# Fitting a nanobody to the helical face of a plasmid stabilization protein

A helical surface that mixes oily and charged side chains poses a chemical problem. Covering its leucines and isoleucines is favorable, but doing so can strip water from nearby lysines and glutamates, which then need new partners. A nanobody faced such a surface here, on a bacterial plasmid stabilization protein (possibly a single domain of it).

Target sequence: MKIIILAVAEQELAEAILYYNSECPGLGYELALETKESLVRINSFPDAWPPFSRTTRRCLVNRFPYGILYRKNEDEIIVYGIMHLKRNPENWSKRLKEYLSERKD

Starting nanobody: QVQLVESGGGVVQPGRSLRLSCAASGFTSSIRILGWYRQAPGKQRELVAYIIVAVGVIRYADSVKGRFTISRDNSKNTMYLQMNSLKPEDTAVYYCARNDIGDVGYEYWGQGTQVTVSS

Folding the sequences together gives this model.
Amino acid sequence: MKIIILAVAEQELAEAILYYNSECPGLGYELALETKESLVRINSFPDAWPPFSRTTRRCLVNRFPYGILYRKNEDEIIVYGIMHLKRNPENWSKRLKEYLSERKD
Amino acid sequence: QVQLVESGGGVVQPGRSLRLSCAASGFTSSIRILGWYRQAPGKQRELVAYIIVAVGVIRYADSVKGRFTISRDNSKNTMYLQMNSLKPEDTAVYYCARNDIGDVGYEYWGQGTQVTVSS
């Protein structure tokens, strides 16, 4: 299964890595690895994680208060957010809609 | 396909320098962890240094801080480890590793290059 991480989600992860590394050197590295392990879990069991919206799900990142927001689309998993659990999810569906509308279908 | 090839190892006297190279090909994501690890006989593999690409975070193990420098040449797709003021305790097989966040199920390692620091 192919994993597509939208640019805004990559930026969110980058910001989280910088934040945790400023809190404790090496912690951003651990966040990056835990995030990858959650992507592995999504790829292995894409339907196992709690619904986040009608067409999307959220898989938690271990040890960190972050979730991976994704949609399974045929043979693809589209990650449209990597966000702190306390953030308001406003505008997340816009990211996904814009990405899908830019593709020829 | 990602392939990692280390070079630059050898036998040197204490206090000398070596420069390790890790040539890589293939990319799947913009956030990548590129790192150098080492394993001495009878010991567990340990992190020496890493860079988180696209974020710009660099970190060194305390034992090498100030002596070793990790760097990249994007035009050659190559990562380097400059090792100065080498000590006998730096003797190990050195591995480069690449962990692309979006490339699930894979962590890429080179075959390793021997560094021996002895008189």

All structures and binding effects below came from computation, and none from experiment. Residues are numbered sequentially along each chain, without an antibody numbering scheme.

At the start, the binder's first binding loop, CDR1, set I31 against target L13 and A14, and I33 against target Y29 and L33. CDR2 covered target residues from A14 to Y29, and the binder's framework Y37 hydrogen-bonded to that same Y29. CDR3 gathered around target K36 and reached target I3, L39, V40 and N43. Each trial made replacements in the parent sequence, meaning the best design up to that point.

## Trial 1: R32->Q, V57->A and N99->G

The variant with R32->Q, V57->A and N99->G was predicted to bind far less tightly than the parent sequence. Binder N99 had hydrogen-bonded to target K36 and rested against it, V57 had grazed target L18 and N21, and R32 had lacked a stable partner. The variant could not be placed reliably on the target. Losing the asparagine was a plausible cause, but no replacement was isolated.

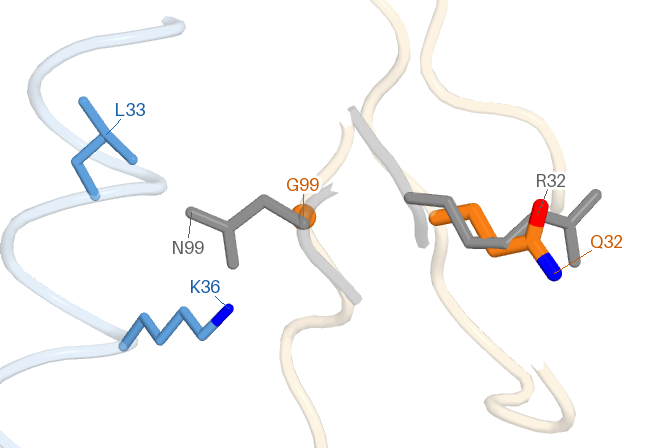
Binder N99->G and R32->Q are shown with target L33 and K36, with old side chains in gray, new ones in orange and target residues in blue. Only one of the repeated predictions is pictured each time, with dashes for its possible hydrogen bonds; the discussion ignores those that don't recur across predictions.

## Trial 2: S29->D and N99->I

S29->D with N99->I came out about equivalent to the parent sequence in predicted binding, and neither was kept. Binder position 29 gave up a faint contact with target E10. Isoleucine at 99 lay against target L33 and K36, but the side-chain hydrogen bond to that lysine disappeared, as did those from the backbone of binder D100 and Y106. New nonpolar contact may have offset the polar losses.

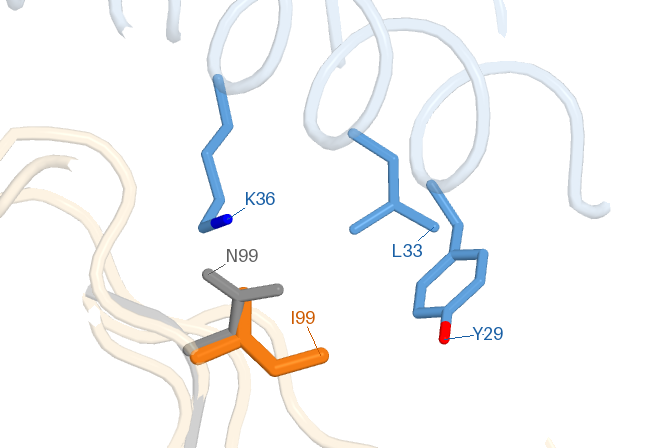
Binder N99->I is shown with target Y29, L33 and K36.

## Trial 3: I33->P

I33->P greatly weakened predicted binding. The isoleucine, at the end of CDR1, had leaned on target Y29 and L33, whereas the proline variant found no convincing binding position. Proline has less reach, restricts the backbone and lacks an amide hydrogen, so both the contact and the local fold may have suffered.

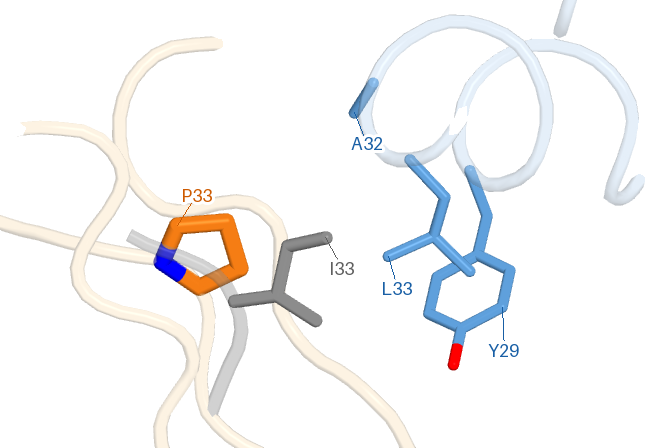
Binder I33->P is overlaid on the parent's pose, with target Y29, A32 and L33.

## Trial 4: N99->Y

Taken alone, the N99->Y variant was expected to bind less tightly than the parent sequence. Asparagine had both touched and hydrogen-bonded to target K36, while tyrosine made no lasting contact with the target. Since isoleucine had maintained contact from this position, the ring was probably a poor match in size or shape.

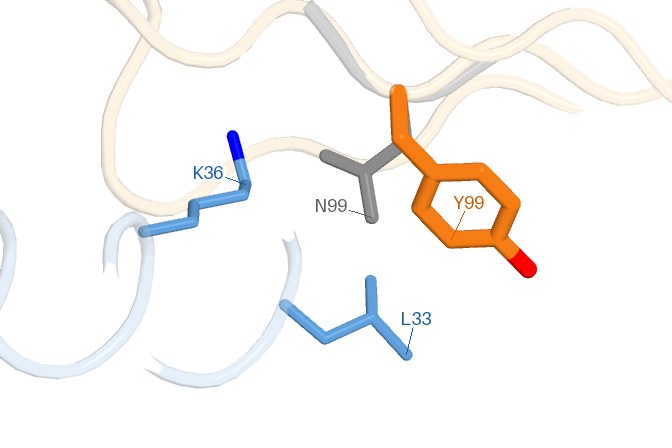
Binder N99->Y is shown with target L33 and K36.

## Trial 5: S30->T, Y50->T and I101->F

Against the parent sequence, S30->T, Y50->T and I101->F together were computed to be roughly equivalent, and they were not carried forward. Binder T30 turned a glancing contact with target E10 into a hydrogen bond, and T50 still met target Y29. Binder F101 kept the isoleucine's contacts with target A32 and K36 and added L13, T35 and L39.

Elsewhere, binder V57 gained target I17 and binder R59 gained target Y29. However, binder I33 lost target Y29 and L33, and binder Y37 lost its hydrogen bond. The gains and losses apparently cancelled.

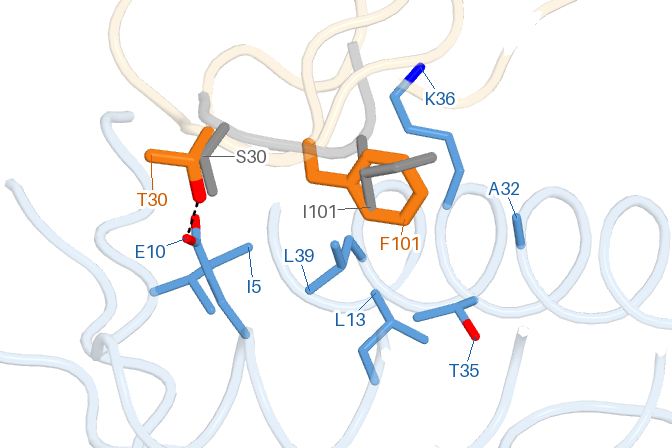
Binder I101->F and S30->T are shown with target E10, L13, A32, T35, K36 and L39.

## Trial 6: I101->W

I101->W sharply weakened modelled binding. The CDR3 isoleucine had fitted against target A32 and K36, but with tryptophan no dependable complex emerged. Phenylalanine had been accommodated here alongside other replacements, which suggested that the larger double ring exceeded the available room.

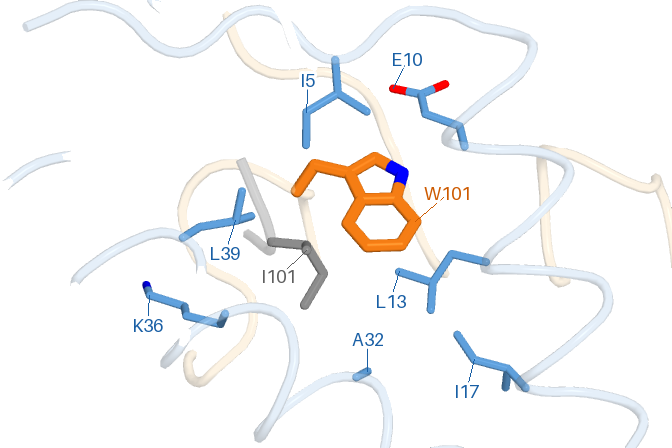
Binder I101->W is shown with target residues including L13, A32, K36 and L39.

## Trial 7: G105->Y

On its own, the G105->Y variant was predicted to bind more tightly than the parent sequence. Glycine at this CDR3 position had only brushed target V40. Tyrosine formed hydrogen bonds to target N43 and the backbone of target M1, and no contact elsewhere was lost. Its length and polar tip probably let it use partners beyond glycine's reach. Y105 became part of the parent sequence.

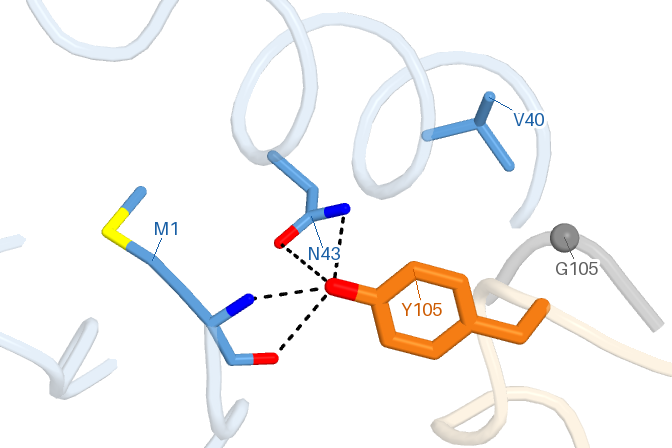
Binder G105->Y is shown with target M1, V40 and N43.

## Trial 8: V57->I and Y106->N

V57->I with Y106->N gave stronger computed binding than the parent sequence, and both were kept. In that parent, binder V57 had rested on target N21. The longer isoleucine also reached target I17 and L18, although binder V55 lost its contact with I17. Binder position 106 kept its hydrogen bond to target K36, which ran through the backbone and so did not require tyrosine. Fuller coverage of the nonpolar patch was a plausible explanation, but neither replacement was tested separately.

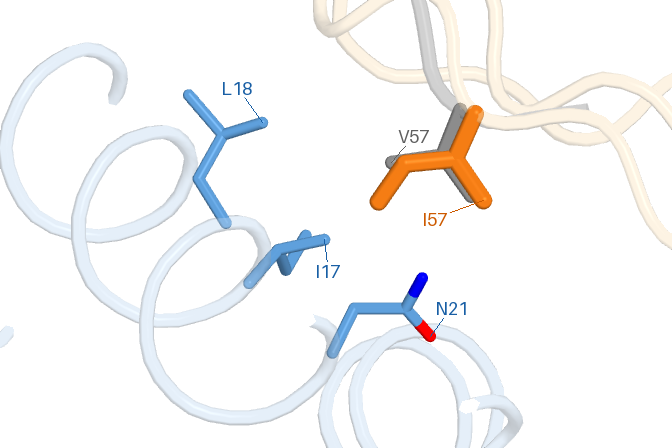
Binder V57->I is shown with target I17, L18 and N21.

## Trial 9: V104->T

V104->T weakened predicted binding by a wide margin. The CDR3 valine had nestled among target I3, L39, V40 and N43, of which threonine retained only L39 and V40. Target K36 also lost its hydrogen bond to the binder's D100 backbone and its contact with binder I101. Threonine has nearly the shape of valine, with a hydroxyl in place of a methyl, so the likely cost was a polar group in an oily spot.

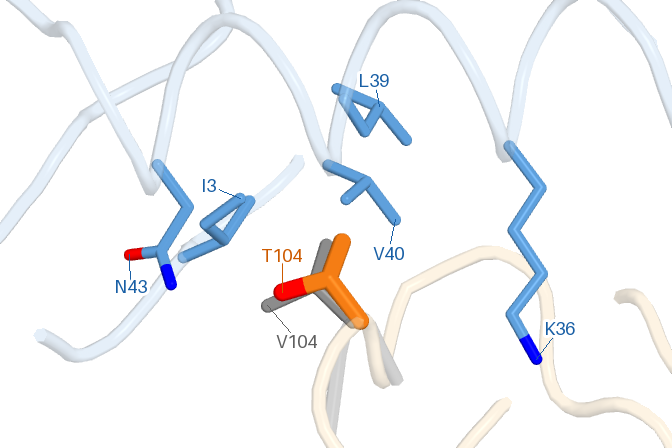
Binder V104->T is shown with target I3, K36, L39, V40 and N43.

## Trial 10: I52->N and D103->R

The variant carrying I52->N and D103->R was expected to bind much less tightly than the parent sequence. Binder I52 had lain against target Y29, and the backbone of binder D103 had bonded to target K36. Afterwards, the nanobody's placement was uncertain. Asparagine may have covered the aromatic ring poorly, or arginine may have brought unwelcome positive charge near the lysine. The trial could not distinguish these causes.

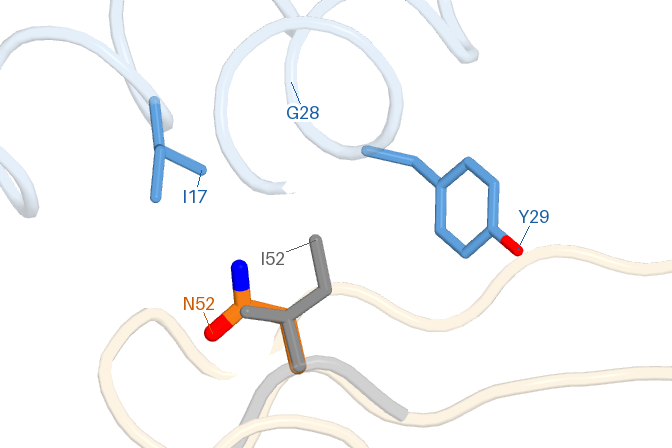
Binder I52->N is overlaid on the parent's pose, with target I17, G28 and Y29.

## Trial 11: S30->G, R32->G and G102->A

Compared with the parent sequence, S30->G, R32->G and G102->A together gave stronger modelled binding, and all were carried forward. In CDR1, position 30 still skimmed target E10 and position 32 still had no stable partner. In CDR3, glycine's faint contacts with target I3, I5 and L39 gave way to alanine seated against I5. Binder V55 also regained target I17. The added methyl may have filled a small gap, though the new glycines could also have helped by letting CDR1 relax.

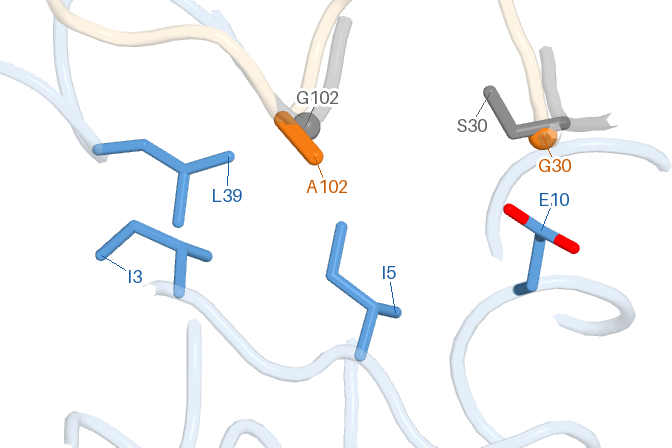
Binder G102->A and S30->G are shown with target I3, I5, E10 and L39.

## Trial 12: I31->N

I31->N severely weakened computed binding. The isoleucine had covered target E10, L13 and A14, whereas asparagine offered only a hydrogen bond to E10. Binder I101 picked up target L13, but binder V55 and I57 both lost target I17. The new hydrogen bond, which had to compete with water, apparently could not repay the lost nonpolar contact.

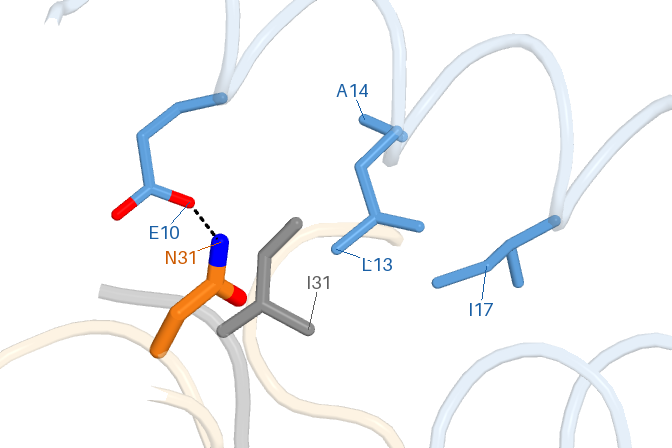
Binder I31->N is shown with target E10, L13, A14 and I17.

## Trial 13: G30->H, I31->W and I52->R

The variant with G30->H, I31->W and I52->R was predicted to bind far less tightly than the parent sequence. Binder G30 had scarcely met target E10, but I31 had sat against target E10, L13 and A14, and I52 against target Y29. No trustworthy arrangement emerged for the variant. Bulk at 31 or charge at 52 could have spoiled a fit suited to isoleucine, though their shares remained unknown.

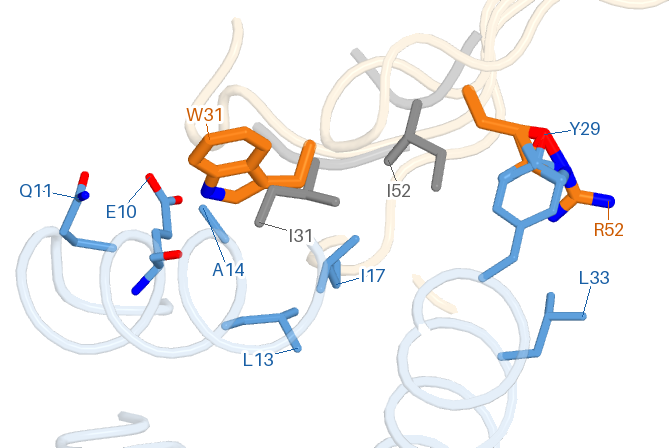
Binder I31->W and I52->R are shown with target E10, L13, A14, I17, Y29 and L33.

## Trial 14: I52->P, R59->L and I101->N

Relative to the parent sequence, I52->P, R59->L and I101->N gave much weaker predicted binding. Binder I52 had contacted target Y29, binder R59 target P25 and G26, and binder I101 target A32 and K36. With all of these altered, the complex could not be modelled with confidence. Losing nonpolar contact in both CDR2 and CDR3 was a reasonable explanation, but no single replacement could be blamed.

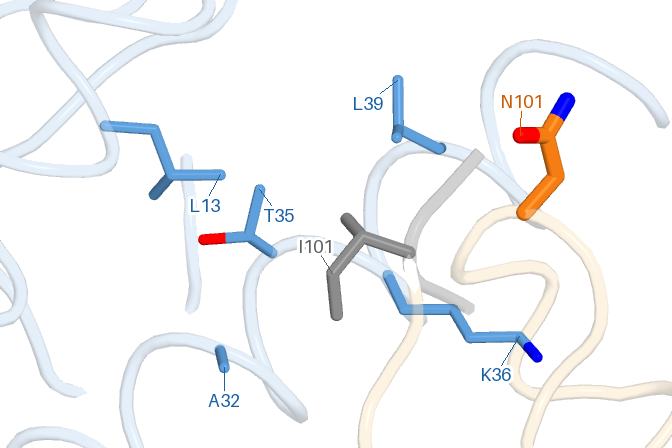
Binder I101->N is overlaid on the parent's pose, with target L13, A32, T35, K36 and L39.

## Trial 15: G30->A, Y105->H and N106->E

G30->A, Y105->H and N106->E together weakened modelled binding. Binder position 30 still grazed target E10, and position 106 kept its backbone bond to target K36. The visible change was at 105, where histidine lost tyrosine's hydrogen bonds to target M1 and N43 and only brushed those residues. Its shorter reach may explain the decline, although the other replacements could have contributed.

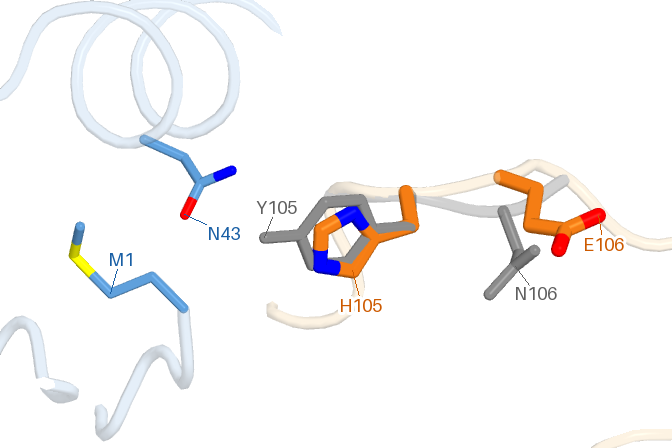
Binder Y105->H and N106->E are shown with target M1 and N43.

## Trial 16: D100->W

Taken alone, the D100->W variant was expected to bind far less tightly than the parent sequence. The backbone of binder D100 had hydrogen-bonded to target K36, while tryptophan held no consistent target contact. A backbone bond depends on the shape of its loop, so removing the aspartate or adding a bulky ring may have distorted this part of CDR3.

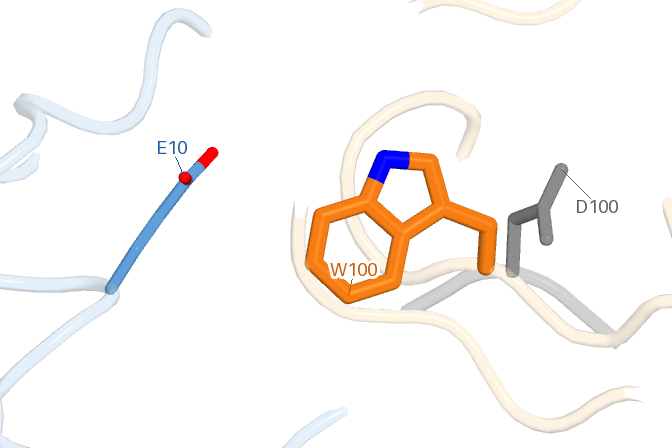
Binder D100->W is shown with target E10.

## The resulting nanobody

The best design overall came from trial 11. It carried S30->G, R32->G, V57->I, G102->A, G105->Y and Y106->N, and was predicted to bind far more strongly than the starting nanobody, with a confidently modelled interface.

Final sequence: QVQLVESGGGVVQPGRSLRLSCAASGFTSGIGILGWYRQAPGKQRELVAYIIVAVGIIRYADSVKGRFTISRDNSKNTMYLQMNSLKPEDTAVYYCARNDIADVYNEYWGQGTQVTVSS

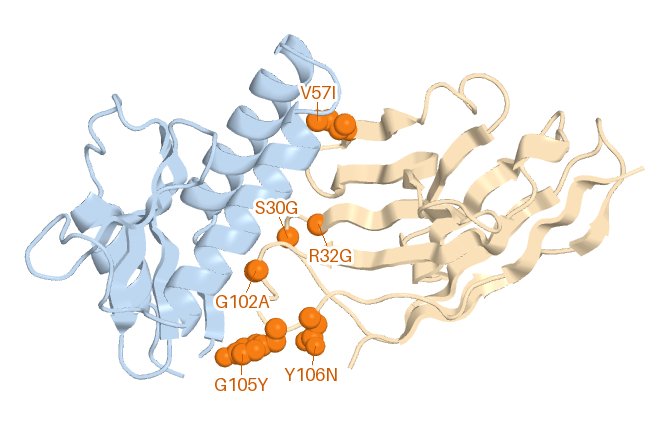
The whole final complex is shown with the target in pale blue, the binder in pale orange and side chains that differ from the start as orange spheres.

## What this target wants from a binder

The predictions favored medium-sized nonpolar side chains along the target's helices: binder I31 on target L13 and A14, binder I33 and I52 beside Y50 on target Y29, and binder V55 and I57 on target I17 and L18. In CDR3, they favored I101 against target A32 and K36, and V104 among target I3, L39 and V40. Single replacements gave the clearest support for binder positions 31, 33, 101 and 104.

They also favored a CDR3 that supplied hydrogen bonds to target K36, through a compact N99 and the backbone at 100, 103 and 106. At binder 105, a tyrosine reaching target M1 and N43 was the only gain traced to a single replacement. Small residues at binder 30, 32 and 102 were favored as a group, with A102 meeting target I5.

The predictions argued against polar side chains at binder 31 and 104, proline at 33, tyrosine at 99, and tryptophan at 100 or 101. Every variant that replaced binder I52 also fared badly, though always with other changes present. Overall, the favored designs extended the interface while preserving both its nonpolar contacts and the hydrogen bonds around target K36.